# Changing a minibinder against TusB

The target is the sulfurtransferase complex subunit TusB from Acinetobacter qingfengensis.

Target sequence: MQNFDQLFILQCNYHRITKMLDELTAIAEHTAQIVLIEDAVFALNHPKIAAFKNIAILSSDAHLLSTPIESTVRYIDYDELADFIAHAKKVITWK

Starting binder: SMRTVELPGIDRPLAELAILGFFRNGPTEPLEIIVRGFSMIVRPSDTREEARAALAELLERAR

This is the structural model for those sequences.
């Protein structure tokens, strides 16, 4: 299992996605592990998401997206999310 | 070094996942959970039930 220095879990409402991404790009390295859940999965449609190499989405929320998701995006379930948290030195969440 | 999960609001499902992941992965170092400035420590020697009970107290204090 991969270890992370920082894990960012994004779970904001749809209308806050741009502000969340602005704040994230100001503090996160491009190699940070990003997990998108709930409405935050719509961040995949925002141009600023291209700054990040390591993006995962919660598979139970993938149905919110109407277009095919790029093959570079990792799908995870709740057990895998728990394991991501366990392998992170710091977990940072956005609502 | 200690691992930290910091939650800016009350999020029981995410805090429960942090506890689940901690015990699933054979922990050797403590986990700190911070909710709205209140904190708790989960130790490898704790049981999952003890950690979940402490979480309930933490979330009540964080209200």
């Amino acid at each position: 299992m991969q270890n992370f220095d920082q894990l960012f879990i994004l779970q904001c409402n749809y209308h806050r996605i741009t502000k969340m991404l602005d704040e994230l790009t100001a503090i996160a390295e491009h190699t940070a592990q990003i997990v998108l859940i709930e409405d935050a999965v719509f961040a995949l449609n925002h141009p600023k998401i291209a700054a990040f190499k390591n993006i995962a989405i919660l598979s139970s929320d993938a149905h919110l997206l109407s277009t095919p998701i790029e093959s570079t995006v990792r799908y995870i379930d709740y057990d895998e999310l728990a394991d991501f948290i366990a392998h992170a030195k710091k977990v940072i969440t956005w609502k | 070094s200690m691992r930290t999960v910091e939650l800016p609001g009350i999020d029981r499902p995410l805090a429960e996942l942090a506890i689940l992941g901690f015990f699933r992965n054979g922990p050797t170092e403590p986990l700190e959970i911070i909710v709205r400035g209140f904190s708790m420590i989960v130790r490898p020697s704790d049981t999952r039930e003890e950690a979940r009970a402490a979480l309930a107290e933490l979330l009540e204090r964080a209200r």

All structures and binding changes here are computed predictions, not measurements.

## Trial 1: E6F+N25D

Binder E6, in the first strand, pairs its backbone with target V91, while loop residue N25 hydrogen-bonds to target D83 and rests against A86 and H87. The predicted hold on the target is far looser. No reliable pose emerges. An aspartate facing D83 could be repelled, but F6 may share the blame.

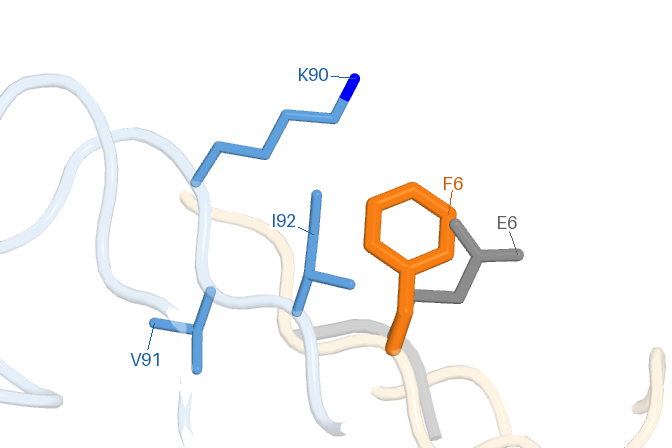
E6F near K90, V91 and I92, with the old side chain gray, the new one orange and target residues blue. Throughout, dashed lines are the polar contacts of just the one model drawn; only those that persist from model to model count as bonds in the text.

## Trial 2: T4Q+L7S

In the same strand, T4 makes a backbone hydrogen bond with target V91, and L7 grazes target T93. This variant is predicted to bind much worse. It cannot be placed with confidence; losing a strand-favoring threonine and a hydrophobic leucine may unsettle the strand.

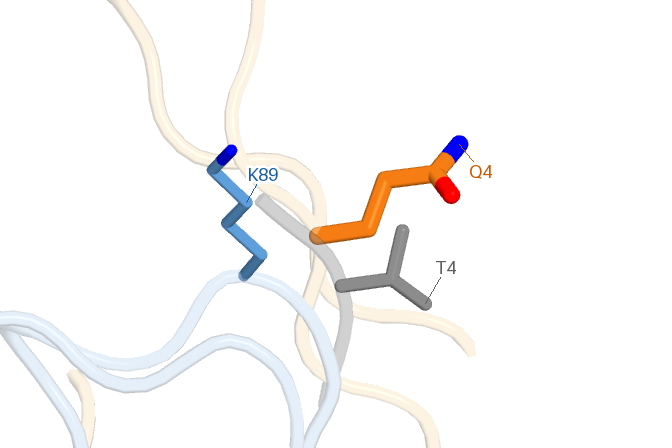
T4Q beside target K89.

## Trial 3: D11E+R24N

Binder loop residue D11 hydrogen-bonds to target Q11 and forms a salt bridge with K95. R24, on the first helix, lies against target D79 and pairs with D83. The model suggests these changes severely hinder recognition. The pose is again uncertain, though asparagine would lack arginine's reach and charge.

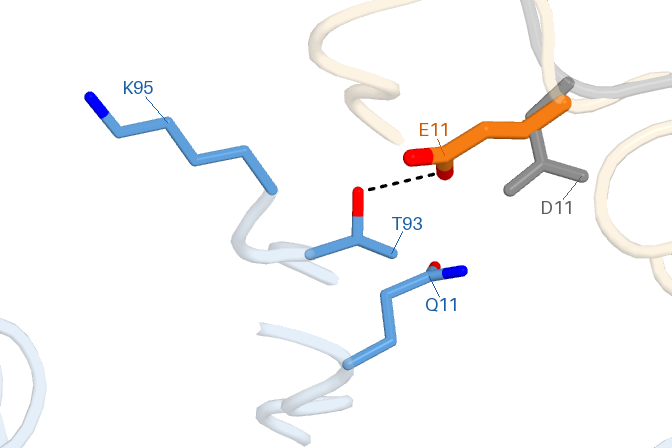
D11E with target Q11, T93 and K95.

## Trial 4: R3L+E6L

Strand residue R3 leans on target H87 and A88, and E6 pairs with target V91. With two leucines here, the binder is expected to hold much less firmly. L3 only brushes target A86, A88 and K89, and binder L20 leaves target A82. L6 keeps its pairing and extends it to T93, so the loss may lie elsewhere.

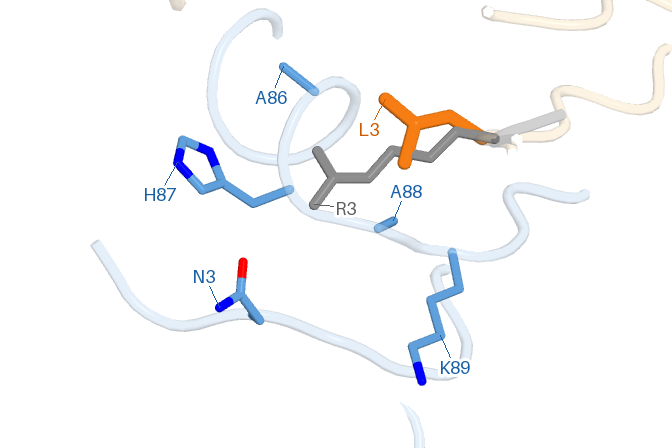
R3L near target N3 and A86 through K89.

## Trial 5: E6D+P27M

E6 offers its backbone to target V91, while P27, in the loop after the first helix, has no lasting contact. The predicted hold is tighter, and this variant becomes the parent. D6 only skims target V91 and T93, but M27 settles against target A86. A flexible hydrophobe covering that alanine is a plausible benefit, although the changes are not separated.

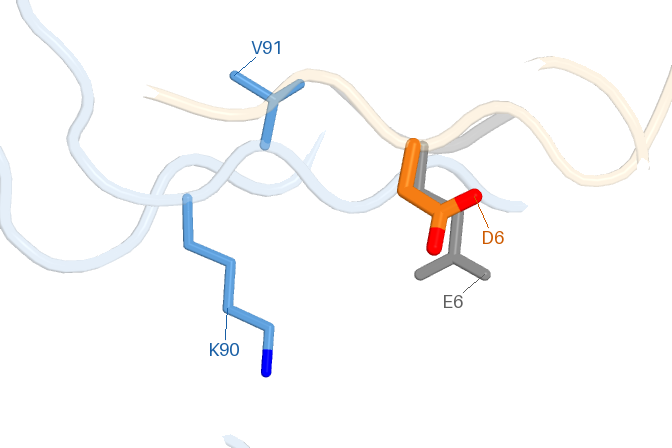
E6D beside target K90 and V91.

## Trial 6: L14W+L20E

On the first helix, L14 sits against target I9 and T93, and L20 against target A82. This one is predicted to bind worse than the parent. W14 additionally reaches target I37, and binder R12 pairs with target E38, but D11 loses target Q11 and E20 hardly meets A82. The glutamate may be unwelcome near the target's acidic D79, or the tryptophan too bulky.

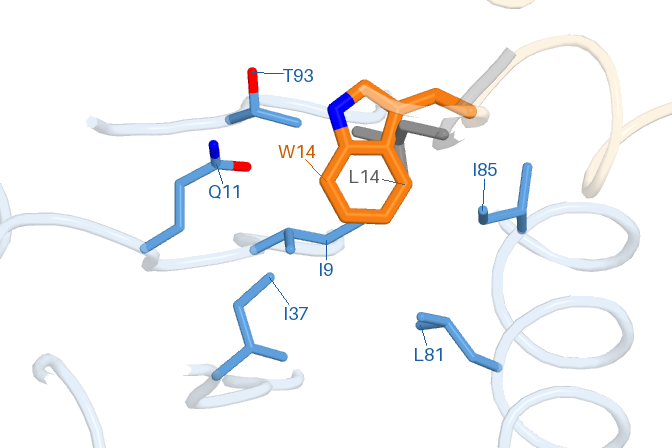
L14W among target I9, Q11, I37, L81, I85 and T93.

## Trial 7: L20R

The parent's L20 rests on target A82. The model suggests arginine enhances recognition, and it is carried forward. R20 keeps the A82 contact and adds a salt bridge to target D79. Its aliphatic stem probably does the leucine's job while its charged tip complements the acid.

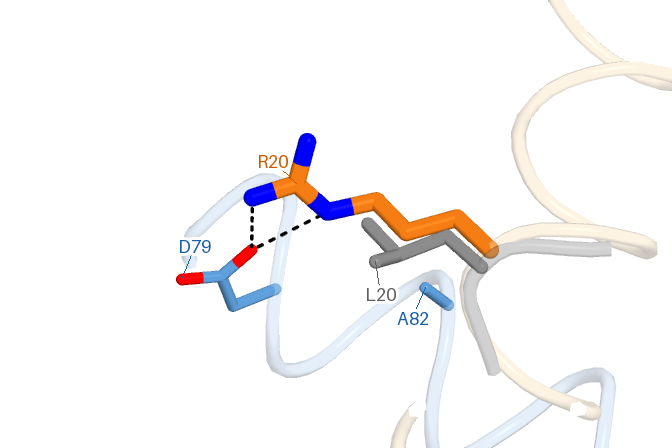
L20R with target D79 and A82.

## Trial 8: R20L+M27P

R20 engages target D79 and A82, and M27 covers target A86. With both returned to their starting residues, the modelled hold is far weaker. L20 still touches A82, but the salt bridge and the position 27 contact disappear. D6 remains, so it seems unable to sustain the gains alone.

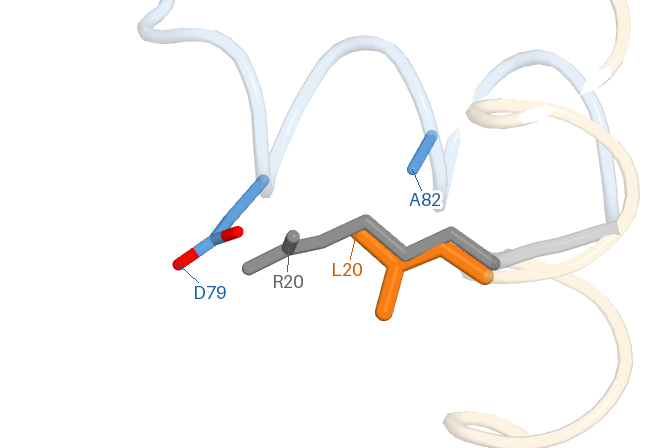
R20L with target D79 and A82.

## Trial 9: D6E+R24Q

D6 lightly touches target V91 and T93, while R24 forms salt bridges with target D79 and D83. The predicted effect is a much looser hold. Q24 hydrogen-bonds to D83 and the D79 backbone, but offers no charge. E6 just grazes V91, and binder T4 loses its pairing with target K89 and V91. Either loss could matter.

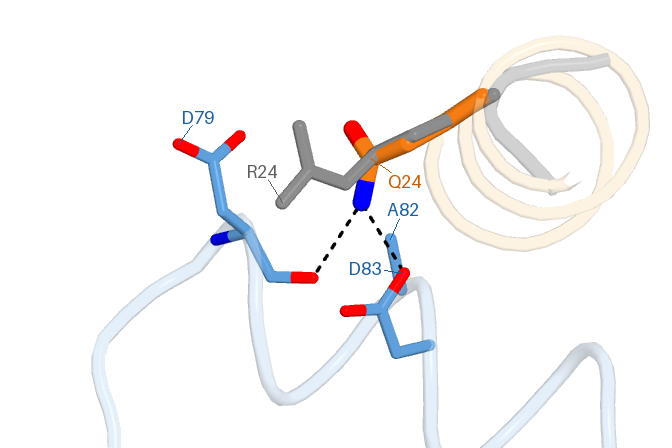
R24Q with target D79, A82 and D83.

## Trial 10: P8M

P8, just past the first strand, makes glancing contact with target T93. The methionine variant is predicted to bind worse. M8 lies against T93 and gains a backbone hydrogen bond to it, so the contacts do not explain the result. Perhaps proline's rigidity helps shape this loop.

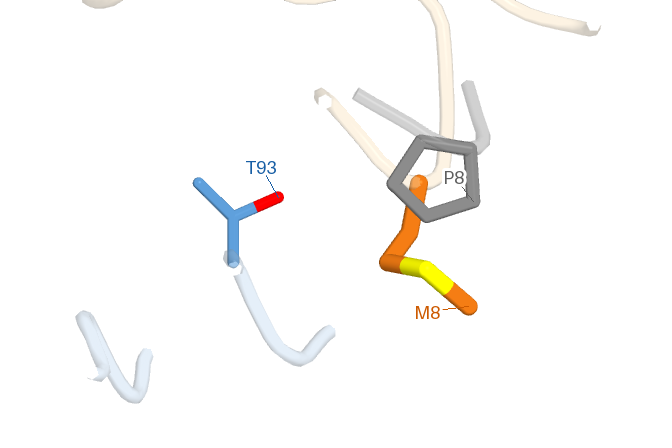
P8M beside target T93.

## Trial 11: T4E

T4 pairs through its backbone with target K89 and V91. The model suggests glutamate leaves recognition about the same, and the parent stays. E4 preserves that pairing, though binder R20 slips off target A82. The backbone appears to matter more here than the side chain.

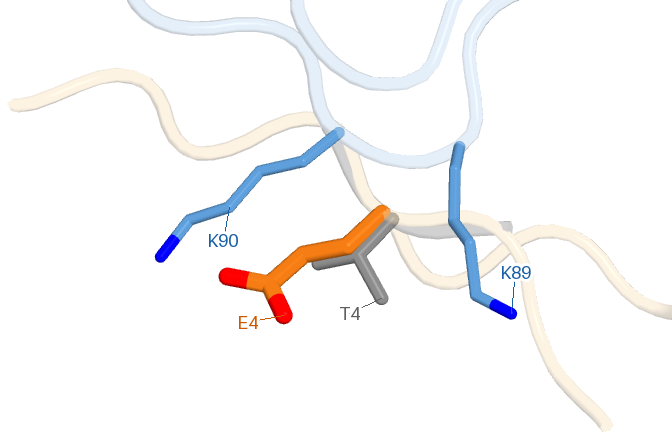
T4E beside target K89 and K90.

## Trial 12: D11N+G26P

In the parent, D11 hydrogen-bonds to target Q11 without its original K95 salt bridge, and loop residue G26 has no consistent contact. With these changes, the binder is expected to hold more firmly, making this the new parent. N11 keeps the hydrogen bond and P26 stays clear of the target, so the contacts offer no explanation. Proline might stiffen the loop between N25 and M27.

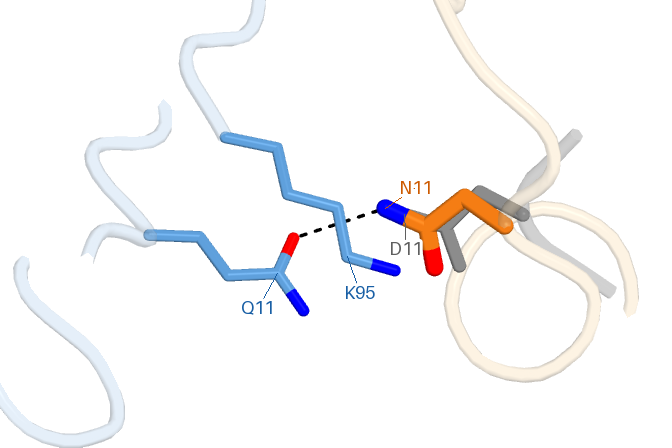
D11N with target Q11 and K95.

## Trial 13: R3M+D6M

R3 now hydrogen-bonds to the backbone of target A88, and D6 uses its own backbone to bond with target V91 and T93. The predicted hold is essentially unchanged, so the parent stays. M6 keeps those bonds, while M3 and binder N25 settle against target A86. That packing may offset the lost arginine bond.

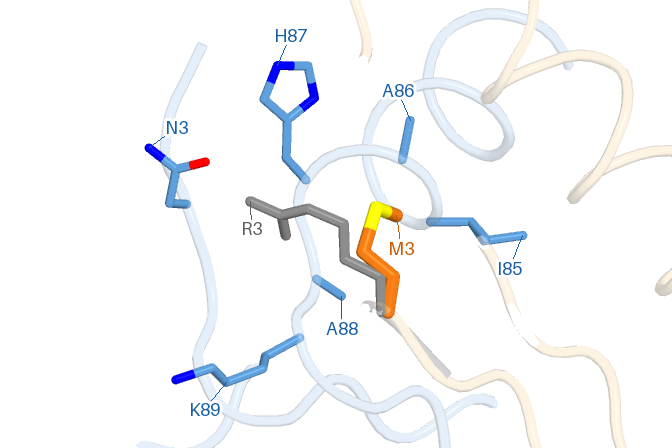
R3M near target N3 and I85 through K89.

## Trial 14: I10E+L14F

Loop residue I10 skims target K95, and L14 nestles against target I9 and T93. This variant is predicted to bind far worse. E10 forms no salt bridge with K95. F14 adds target Q11 and I37, but binder R3 loses its bond to A88 and T4 its strand pairing. The larger ring may displace the binder, though E10 could also contribute.

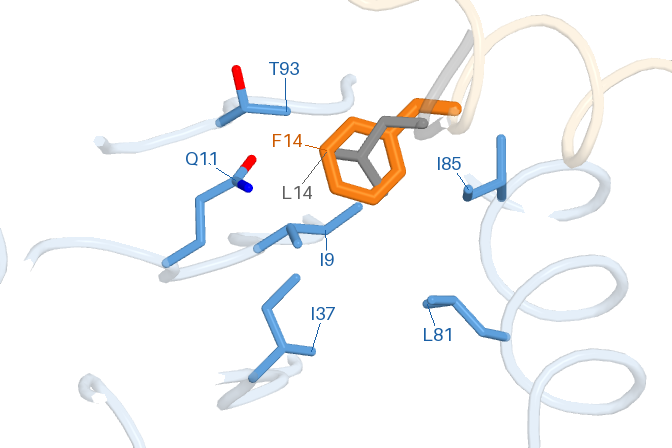
L14F among target I9, Q11, I37, L81, I85 and T93.

## Trial 15: R3E+L14V

R3 bonds to the backbone of target A88, and L14 contacts target I9 and T93. The model suggests these changes strongly hinder recognition. V14 keeps both partners, while E3 merely brushes target A86, A88 and K89. Glutamate probably suits the carbonyls at this target helix end poorly, and valine may fill its site less well.

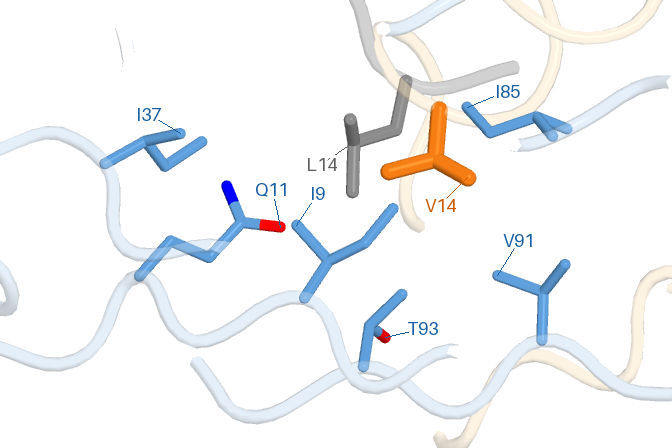
L14V among target I9, Q11, I37, I85, V91 and T93.

## Trial 16: R3Q+N25H

R3 bonds to target A88, while N25 hydrogen-bonds to target D83 and lies against H87. With these changes, the modelled hold is much less firm. Q3 bonds to the backbone of target A86 instead, and H25 keeps both partners. The contacts leave so large a drop unexplained.

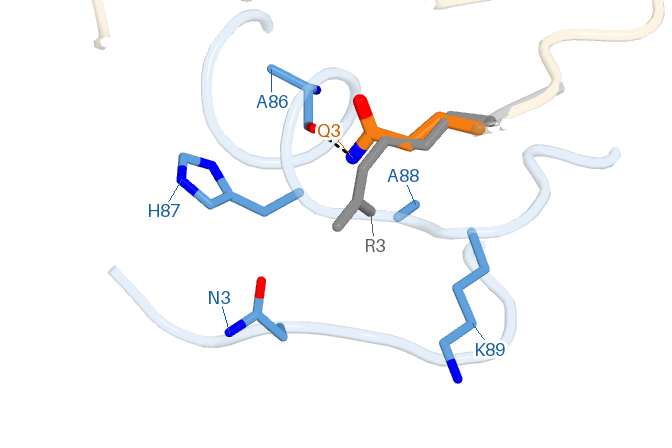
R3Q near target N3 and A86 through K89.

## What the predictions favor

The best design, from trial 12, carries E6D+D11N+L20R+G26P+P27M. It is predicted to bind far better than the start, with a confidently modelled interface.

Final binder: SMRTVDLPGINRPLAELAIRGFFRNPMTEPLEIIVRGFSMIVRPSDTREEARAALAELLERAR

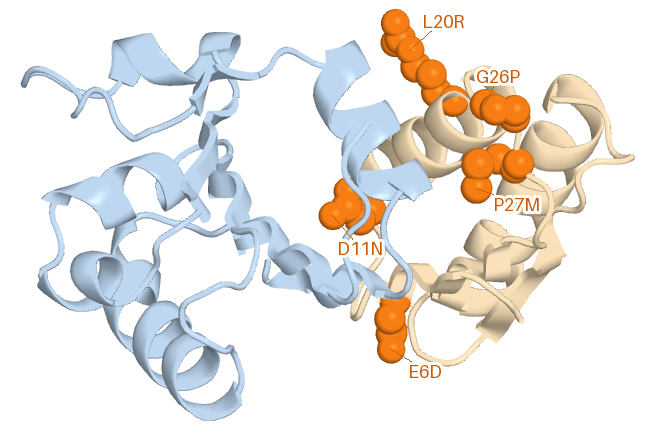
The final complex, with the target pale blue, the binder pale orange and the changed side chains as orange spheres.

The predictions favor a binder strand whose backbone, at positions 4 and 6, pairs with target K89, V91 and T93. These positions tolerate some side-chain variety, while hydrophobic V5 and L7 rest on V91 and T93. Position 3 accepts arginine or, alongside M6, methionine. Variants with leucine, glutamate or glutamine there fare poorly, each with a second change.

On the binder's helix, L14 covers target I9 and T93, and L17 covers Y78, L81 and A82. Larger and smaller replacements at 14 both lose ground, though neither is tested alone. Arginines at 20 and 24 complement target D79 and D83, and R20 is the one gain traced to a single change.

In the loops, the favored design has asparagines at 11 and 25 bonding to target Q11 and D83, methionine at 27 against A86, and prolines at 8 and 26. The predictions argue against acids facing D79 and D83, removing the helix arginines, and trading strand pairing or loop rigidity for extra contacts.